# Side-chain swaps in a nanobody against a fungal CoA-binding domain

The surface covered by the nanobody is made of several glycine- and proline-rich loops, bordered by short stretches of helix and by the target's amino terminus. The target is a CoA-binding domain-containing protein from Agaricomycotina, and the sequence may represent a single domain of it. All structures and binding outcomes described here come from computation, and none has been measured.

Target sequence: MQAAQQKTFLSAPKFAVIGASKDQSKWGTKVLQWYIERDLSVTPVHPKESELEGIAAVKDISEIPDLSNTSVSLITNPAITLNILKSLKEKDISPNALWLQPGVADQTVIDYLNESGLEEKAVFGGPCILVLGDGVRKSLL

Starting nanobody sequence: QVQLQESGGGLVQAGGSLRLSCAVSGITFRRLAMYWYRQAPGKQRELVAIILTSGHTYYADSAKGRFTISRDNTKNTVYLQMDNLKPEDTAVYYCNAMNLDGEYWGQGTQVTVSS

Here is the predicted structure of the unmutated complex.
Amino acid sequence: MQAAQQKTFLSAPKFAVIGASKDQSKWGTKVLQWYIERDLSVTPVHPKESELEGIAAVKDISEIPDLSNTSVSLITNPAITLNILKSLKEKDISPNALWLQPGVADQTVIDYLNESGLEEKAVFGGPCILVLGDGVRKSLL
Amino acid sequence: QVQLQESGGGLVQAGGSLRLSCAVSGITFRRLAMYWYRQAPGKQRELVAIILTSGHTYYADSAKGRFTISRDNTKNTVYLQMDNLKPEDTAVYYCNAMNLDGEYWGQGTQVTVSS
């Protein structure tokens, strides 16, 4: 169980979501709404949209203010996810923690998480924040 | 089409055991984390257990020590072994999975525990 990684993720003072859009049916948008409904500080990341759900977006993970104190939810296909993870090493930046929603991490992504050492601060392999997040938050009180 | 099919429910006396199965088709099973939920009459659906793609498990407090989730990737099937059953375990049990394309639910299987 990745219980420690889940607690580390939700202990952060700030959050970001990569994979939200204007489409209300998409998982990424539901995750962004989950943060907003709980009054958690959240920044959407989107290459084209300047605003999502009433919140100013940034174009890239490197543009997230105070990234080292920000936990990042990923709801992106595995190829995009791999590129995002590689860019962290390339730019020598690191978030507080990562949460890869169900379907985000294929074997190639998992192998990279292990090779890069990011697995120590990553939730992956099926946990859904919409299901588990409130229970984890309650355990932090 | 993705299909989740539960089986193994029934009537059992308190203290007894049941094993639920959920067969999965139309999707790559070994890439899915599998969830069990239950819903008693007049109550909200609640999480019971999770098994991740790695085989790691999570249990709700009500299930810990009595229920065991497992998977067999060669049969595309997830199981819930329920031991020391109590009347408050009476519910419809659902298997569930999700990926980027959607969320998938079985139709449910009734478990009734008599005192």

Residues are numbered sequentially along each chain, without an antibody numbering scheme. At the start, the nanobody's CDR1 and CDR2 loops meet the target's Gly125 to Cys128 loop and the helical Val131 and Leu132. CDR2 also reaches target Met1, while CDR3 lies against target Trp27, Ile75, Asn77, Pro102 and Gly103. Every swap is in the nanobody, and each mutant is made from, and compared with, the best design so far.

1. Arg31Leu replaces a CDR1 arginine that only grazes target Asp106. Predicted affinity increases, and the swap is carried forward. The leucine is just as lightly engaged with Asp106, and binder Tyr58 loses its packing on target Met1, so the contacts do not explain the gain. The arginine had formed no firm salt bridge, which may be why its charge is dispensable.

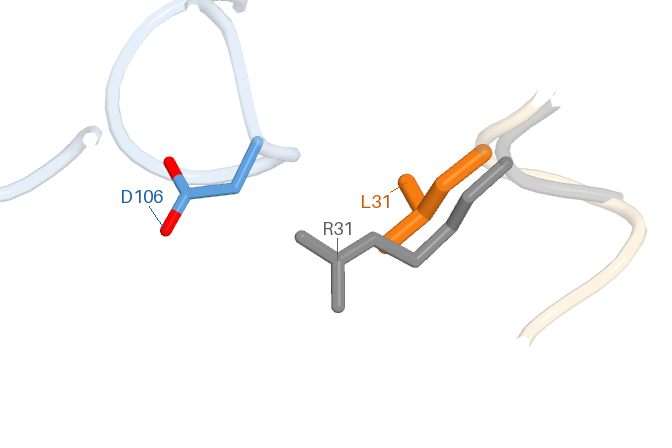
Arg31Leu beside target Asp106, with the old side chain in gray, the new one in orange and target residues in blue. Dashes in these pictures mark polar contacts in a single prediction; the discussion ignores those that don't recur across predictions.

2. Leu52Arg and Glu103Tyr alter a CDR2 leucine lying on target Gly125, Gly126 and Pro127, and a CDR3 glutamate resting on target Trp27. Predicted affinity decreases sharply, and both swaps are dropped. No reliable pose emerges. A long, charged arginine may be ill suited to a glycine and proline surface, but the tyrosine could also be responsible.

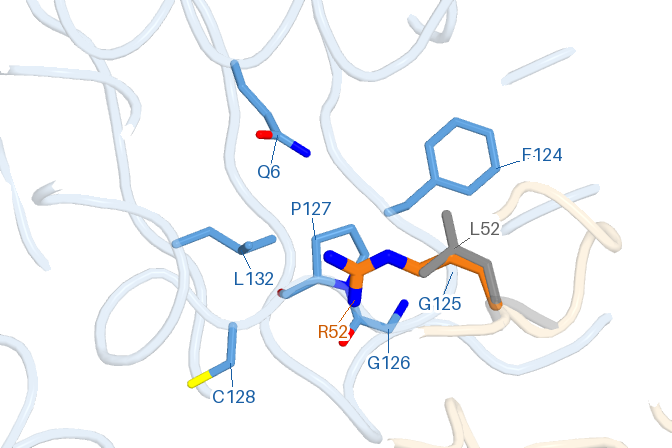
Leu52Arg, overlaid on the earlier design's pose, near target Gly125, Gly126 and Pro127.

3. Asn99Arg and Leu100Lys change adjacent CDR3 residues. The asparagine's backbone hydrogen-bonds to target Trp27, and the leucine packs against target Ile75, Asn77 and Gly103. The result is a large decrease in predicted affinity, and the mutant is set aside. It cannot be placed on the target with confidence. Two positive charges may be costly to bury in this uncharged patch, although their effects are not separated.

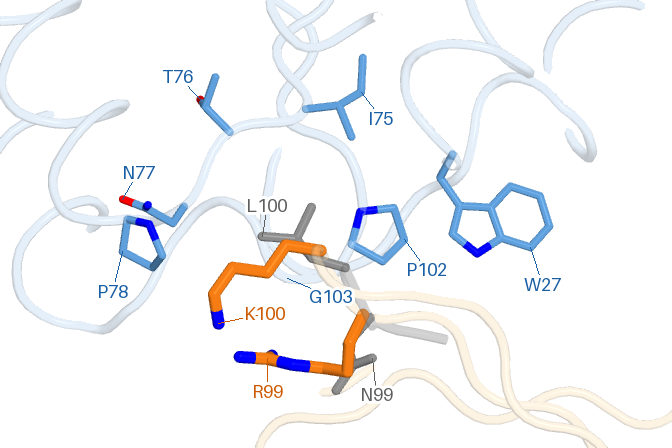
Asn99Arg and Leu100Lys with target Trp27, Ile75, Asn77 and Gly103.

4. Arg30Ser affects a CDR1 residue with no stable target contact, while His56Glu replaces a CDR2 histidine packed on target Met1. Predicted affinity increases, making this the best design so far. Ser30 stays clear of the target. Glu56 retains Met1, adds packing on target Gln2 and hydrogen-bonds to the Gln2 backbone. An acid plausibly suits the positively charged start of the target chain, but the serine may share the credit.

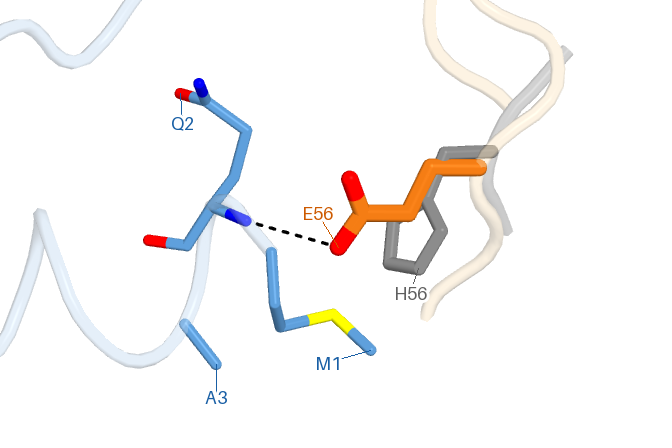
His56Glu beside target Met1, Gln2 and Ala3.

5. Asn99Trp and Gly102Ala return to CDR3, where the asparagine's backbone bonds to target Trp27 and the glycine brushes the same residue. Predicted affinity is essentially unchanged, so neither swap is kept. Trp99 gives up that bond and lies on target Gly103 and Asp106, while Ala102 makes no lasting contact. Binder Leu100 gains a backbone bond with target Pro102 but leaves Ile75, and Glu56 gains a bond to the target Ala3 backbone but leaves Met1. Binder Leu47 picks up target Val131, and Leu52 loses Gly126. The gains and losses appear to cancel.

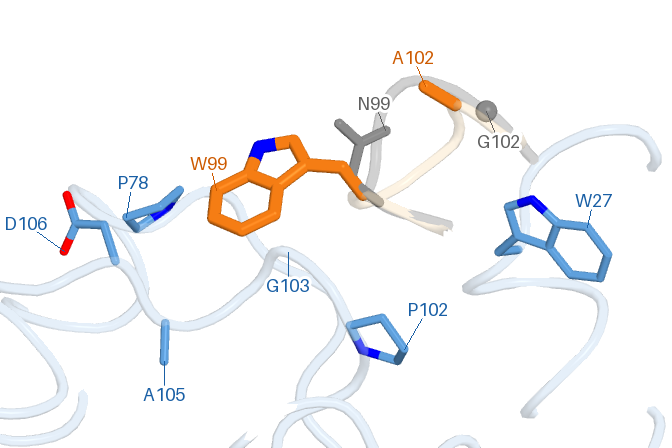
Asn99Trp and Gly102Ala with target Trp27, Pro102, Gly103 and Asp106.

6. Thr53Ser and Glu56Ile both fall in CDR2. The threonine packs on target Gly125 and hydrogen-bonds to its backbone, and the glutamate engages target Met1 and Gln2. Predicted affinity decreases, and the pair is discarded. Ser53 preserves the hydrogen bonds but, lacking a methyl group, loses the packing. The nonpolar Ile56 only skims Met1 and Gln2. Either change could account for the decrease, which new packing of binder Leu47 on target Val131 does not offset.

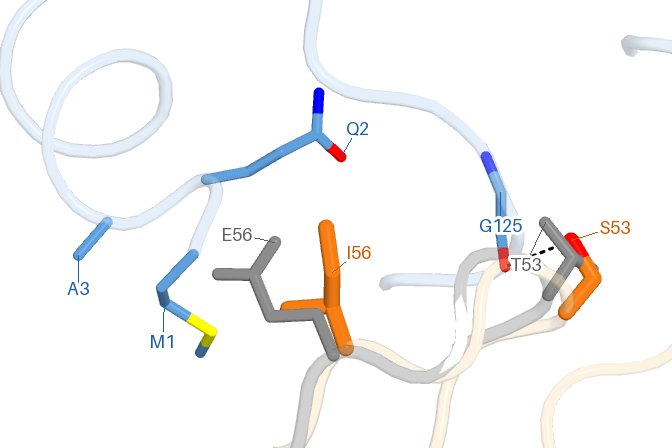
Thr53Ser and Glu56Ile near target Gly125, Met1 and Gln2.

7. Met34Val changes a CDR1 residue without steady target contact, and Tyr58Ile replaces a CDR2 ring packed on target Leu132. With this pair, predicted affinity increases, and both swaps are retained. Val34 remains off the interface, and Ile58 touches target Gln6 and Leu132 only lightly. The contacts offer no clear reason for the improvement, and neither swap can be credited alone.

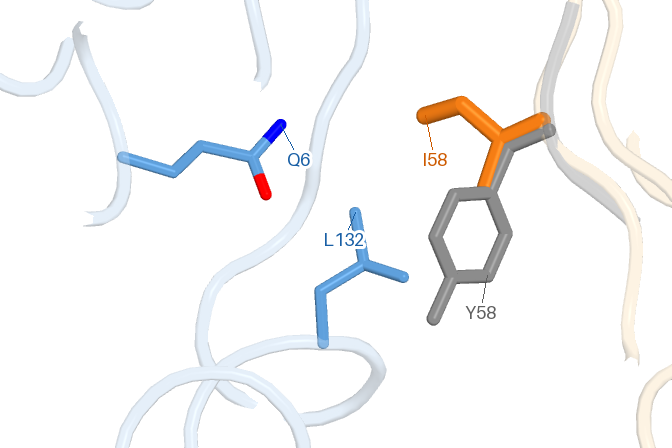
Tyr58Ile beside target Gln6 and Leu132.

8. Tyr35Arg is paired with Ile58Leu. The CDR1 tyrosine hydrogen-bonds to the backbone of target Gly126 and Cys128 and packs on Val131, whereas the isoleucine lightly touches target Gln6 and Leu132. Predicted affinity decreases greatly, and the mutant is rejected. Arg35 makes only glancing contact with Cys128 and Val131, and Leu58 settles on target Met1. Binder Leu52 and Glu56 lose their packing on target Gln2, although Glu56 bonds to the Met1 backbone and Leu100 reaches target Val104. Loss of the tyrosine's bonds is a likely cause, but it is not isolated here.

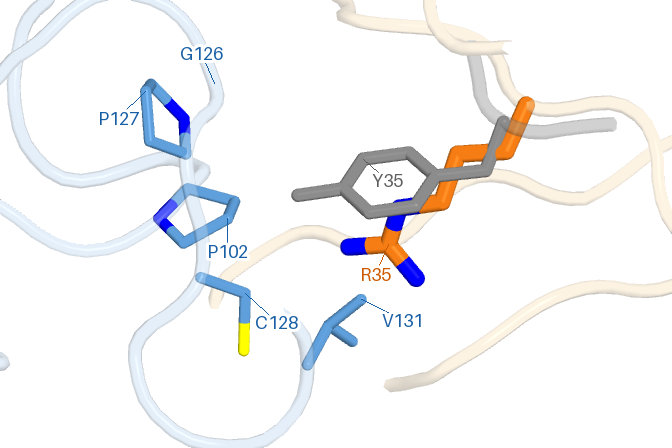
Tyr35Arg with target Gly126, Pro127, Cys128 and Val131.

9. Tyr35Asp, made alone, replaces the same tyrosine that bonds to the target's Gly126 and Cys128 backbone. A steep decrease in predicted affinity follows, and the tyrosine stays. Asp35 holds no steady contact, and binder Glu56 stops packing on target Gln2. Aspartate is probably too short to reach the loop, and it has no ring to cover target Val131.

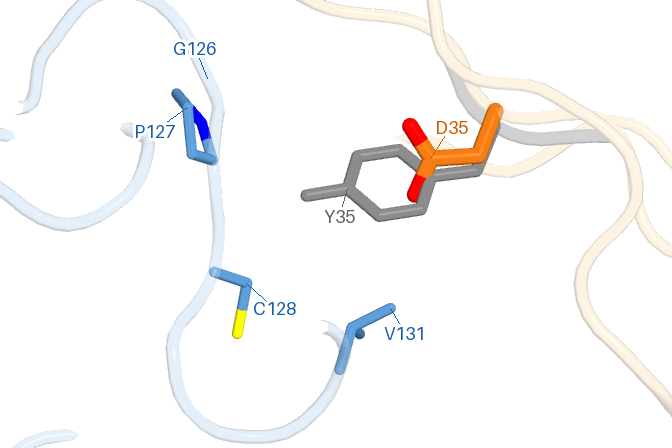
Tyr35Asp with target Gly126, Cys128 and Val131.

10. Leu31Lys and Met98Trp change the CDR1 leucine, which now packs on target Asp106, and a CDR3 methionine set among target Trp27, Pro102 and Cys128. Predicted affinity decreases markedly, so neither is adopted. Lys31 leaves Asp106 and grazes target Gln107. Trp98 keeps the methionine's partners and adds target Val131, showing that extra contact does not guarantee a better design. The rigid ring may crowd the site, or the lost packing at position 31 may matter.

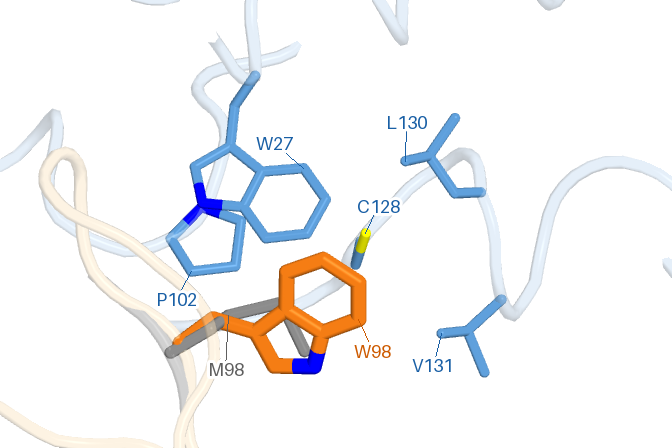
Met98Trp among target Trp27, Pro102, Cys128 and Val131.

11. Ala33Val enlarges a CDR1 residue that sits against target Gly126. This single swap decreases predicted affinity severely and is abandoned. No dependable pose is obtained. An alanine against a glycine allows the two backbones to approach closely, and the added methyl groups of valine probably prevent that fit.

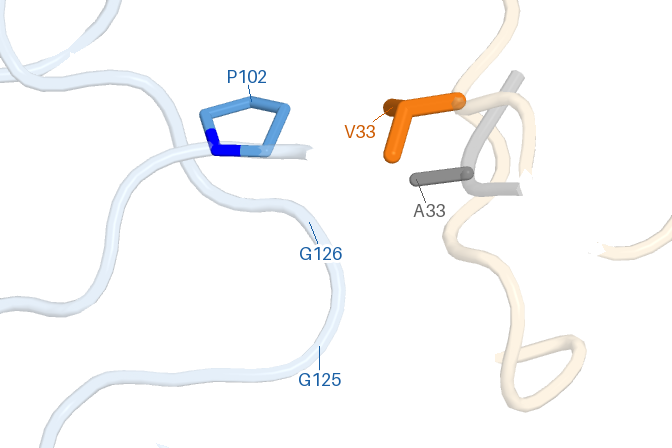
Ala33Val near target Pro102, Gly125 and Gly126.

12. Leu52Pro replaces the CDR2 leucine, which at this stage spans target Gln2, Gly125, Gly126 and Pro127. Predicted affinity decreases, and the leucine is kept. Pro52 retains only a faint contact with Gly125, and binder Glu56 loses both its bond to target Gln2 and its packing there. Proline probably lacks the reach to cover the target loop and may also reshape CDR2.

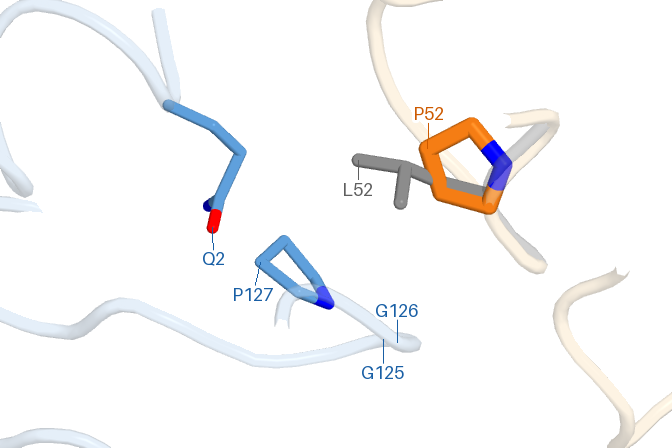
Leu52Pro with target Gln2, Gly125, Gly126 and Pro127.

13. Glu56Asp shortens the CDR2 acid that packs on target Met1 and Gln2 and bonds to the Gln2 backbone. Predicted affinity holds about level, and the glutamate remains in place. Asp56 merely brushes Met1, so the Gln2 bond appears dispensable. Taken with mutants 4 and 6, this suggests that negative charge may matter more here than exact contacts, though both of those mutants carried a second swap.

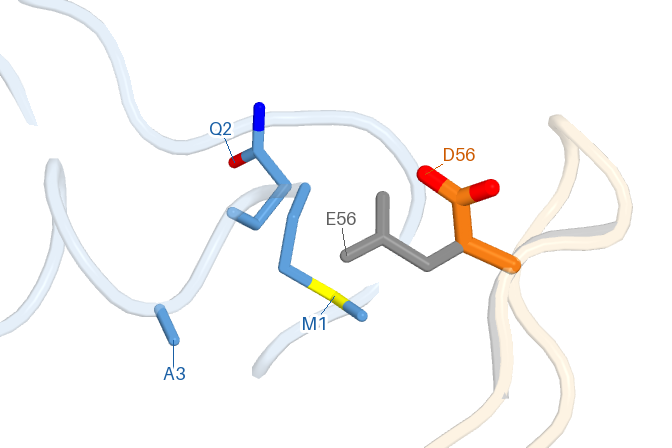
Glu56Asp beside target Met1, Gln2 and Ala3.

14. Tyr35Ser puts a small hydroxyl-bearing residue in place of the tyrosine that contacts target Gly126, Cys128 and Val131. The decrease in predicted affinity is large, and the swap is not kept. Ser35 forms no persistent contact. A hydroxyl seems to be useful here only when held far enough out to meet the target backbone.

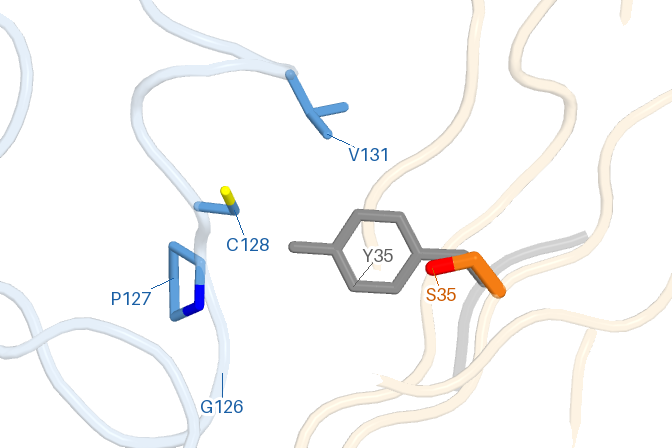
Tyr35Ser with target Gly126, Cys128 and Val131.

15. Tyr35Phe removes the hydroxyl that bonds to target Gly126 and Cys128, while Gly102Arg changes the CDR3 glycine that brushes target Trp27. Predicted affinity decreases steeply, leaving the best design so far unchanged. The mutant has no well-defined pose. The missing hydroxyl is a plausible cause, but a bulky arginine could also disturb CDR3.

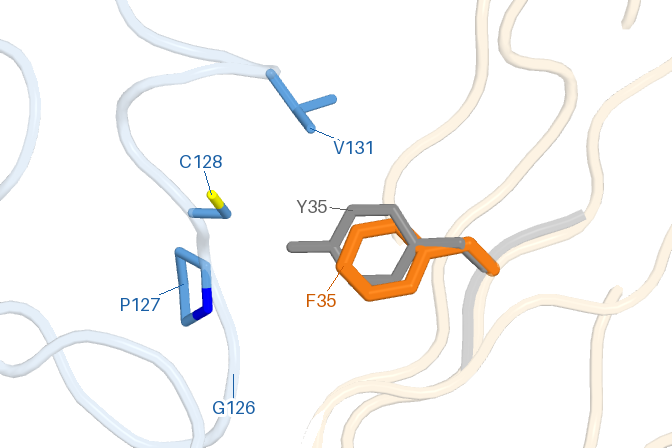
Tyr35Phe, overlaid on the earlier design's pose, with target Gly126, Cys128 and Val131.

16. Leu31Phe and Tyr35Glu replace the CDR1 leucine on target Asp106 and the tyrosine bonded to the target's Gly126 and Cys128 backbone. Together they greatly decrease predicted affinity and are discarded. Phe31 packs on target Gln107 instead, and Glu35 only grazes Val131. Binder Leu52 and Glu56 both lose their hold on target Gln2. The failure of glutamate to reproduce the tyrosine's bonds could be enough to explain this, leaving the effect of Phe31 uncertain.

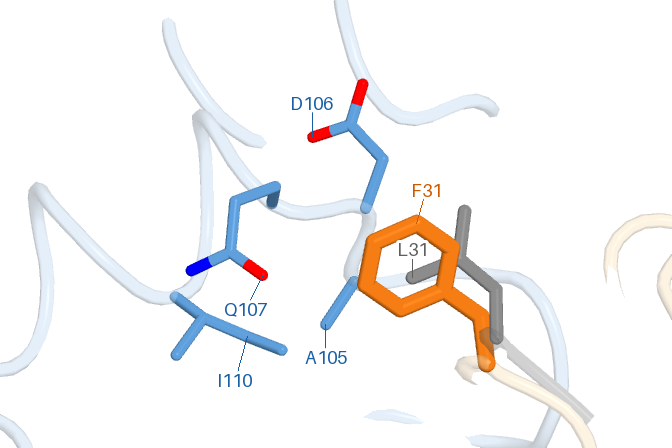
Leu31Phe near target Ala105, Asp106, Gln107 and Ile110.

17. Ala33Leu and Gly102Tyr enlarge two small residues, the CDR1 alanine on target Gly126 and the CDR3 glycine at the edge of target Trp27. Predicted affinity shows a large decrease, and both swaps are dropped. The position of the nanobody becomes uncertain. Since valine alone was poorly tolerated at position 33, crowding by leucine is likely, though the tyrosine may contribute.

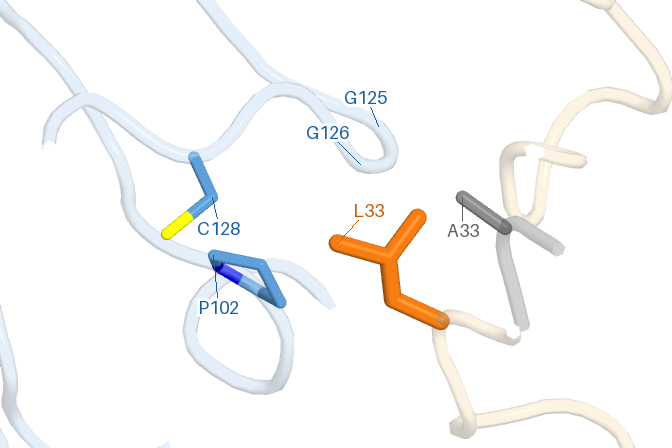
Ala33Leu with target Pro102, Gly125, Gly126 and Cys128.

18. Leu31Met accompanies Tyr35Phe, changing the CDR1 residue on target Asp106 and removing the hydroxyl directed at target Gly126 and Cys128. Predicted affinity decreases sharply, and the mutant is not retained. No trustworthy pose results. Phe35 has now given this outcome with different partner swaps, which points to the hydroxyl, although Tyr35Phe is never tested alone.

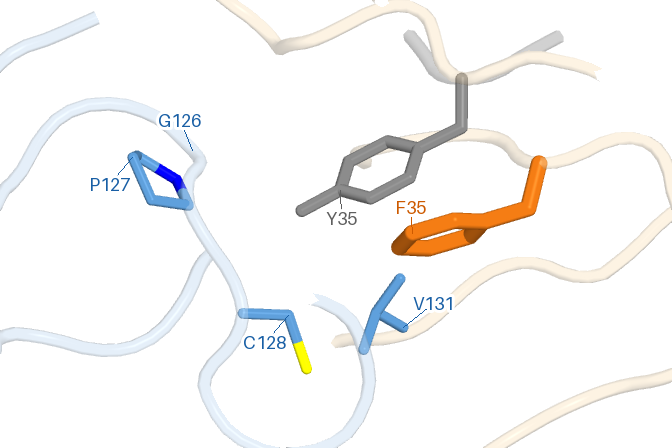
Tyr35Phe beside target Gly126, Pro127, Cys128 and Val131.

The best design overall is mutant 7, which carries Arg30Ser, Arg31Leu, Met34Val, His56Glu and Tyr58Ile. Its predicted affinity is much higher than that of the starting nanobody, and its interface is modelled with confidence.

Final nanobody sequence: QVQLQESGGGLVQAGGSLRLSCAVSGITFSLLAVYWYRQAPGKQRELVAIILTSGETIYADSAKGRFTISRDNTKNTVYLQMDNLKPEDTAVYYCNAMNLDGEYWGQGTQVTVSS

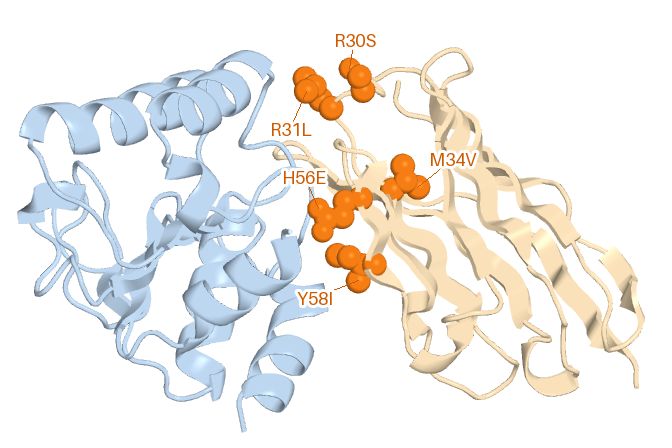
The final complex, with the target in pale blue, the nanobody in pale orange and side chains that differ from the start as orange spheres.

The predictions favor a binder that fits closely around the target's Gly125 to Cys128 loop. Binder position 35 calls for tyrosine, whose ring covers target Val131 while its hydroxyl reaches the loop backbone. Position 33 favors the small alanine, and position 52 a leucine lying across the target's glycines and proline. Binder Thr53 adds hydrogen bonds and packing at target Gly125, and Ile50 covers target Leu132. In CDR3, the favored design keeps a flexible Met98 among target Trp27, Pro102 and Cys128, and a nonpolar Leu100 against target Ile75, Asn77 and Gly103, although neither is varied alone.

At the rim, the predictions favor leucine over arginine at binder position 31 and accept either acid at position 56, near the target's amino terminus. Ser30, Val34 and Ile58 belong to the best design, but their individual contributions are unknown. The changes to avoid are any of the tested replacements for Tyr35, added bulk at position 33 and proline at position 52. Positive charges at positions 52, 99 and 100 and tryptophan at position 98 are also suspect, though each appears only alongside another swap.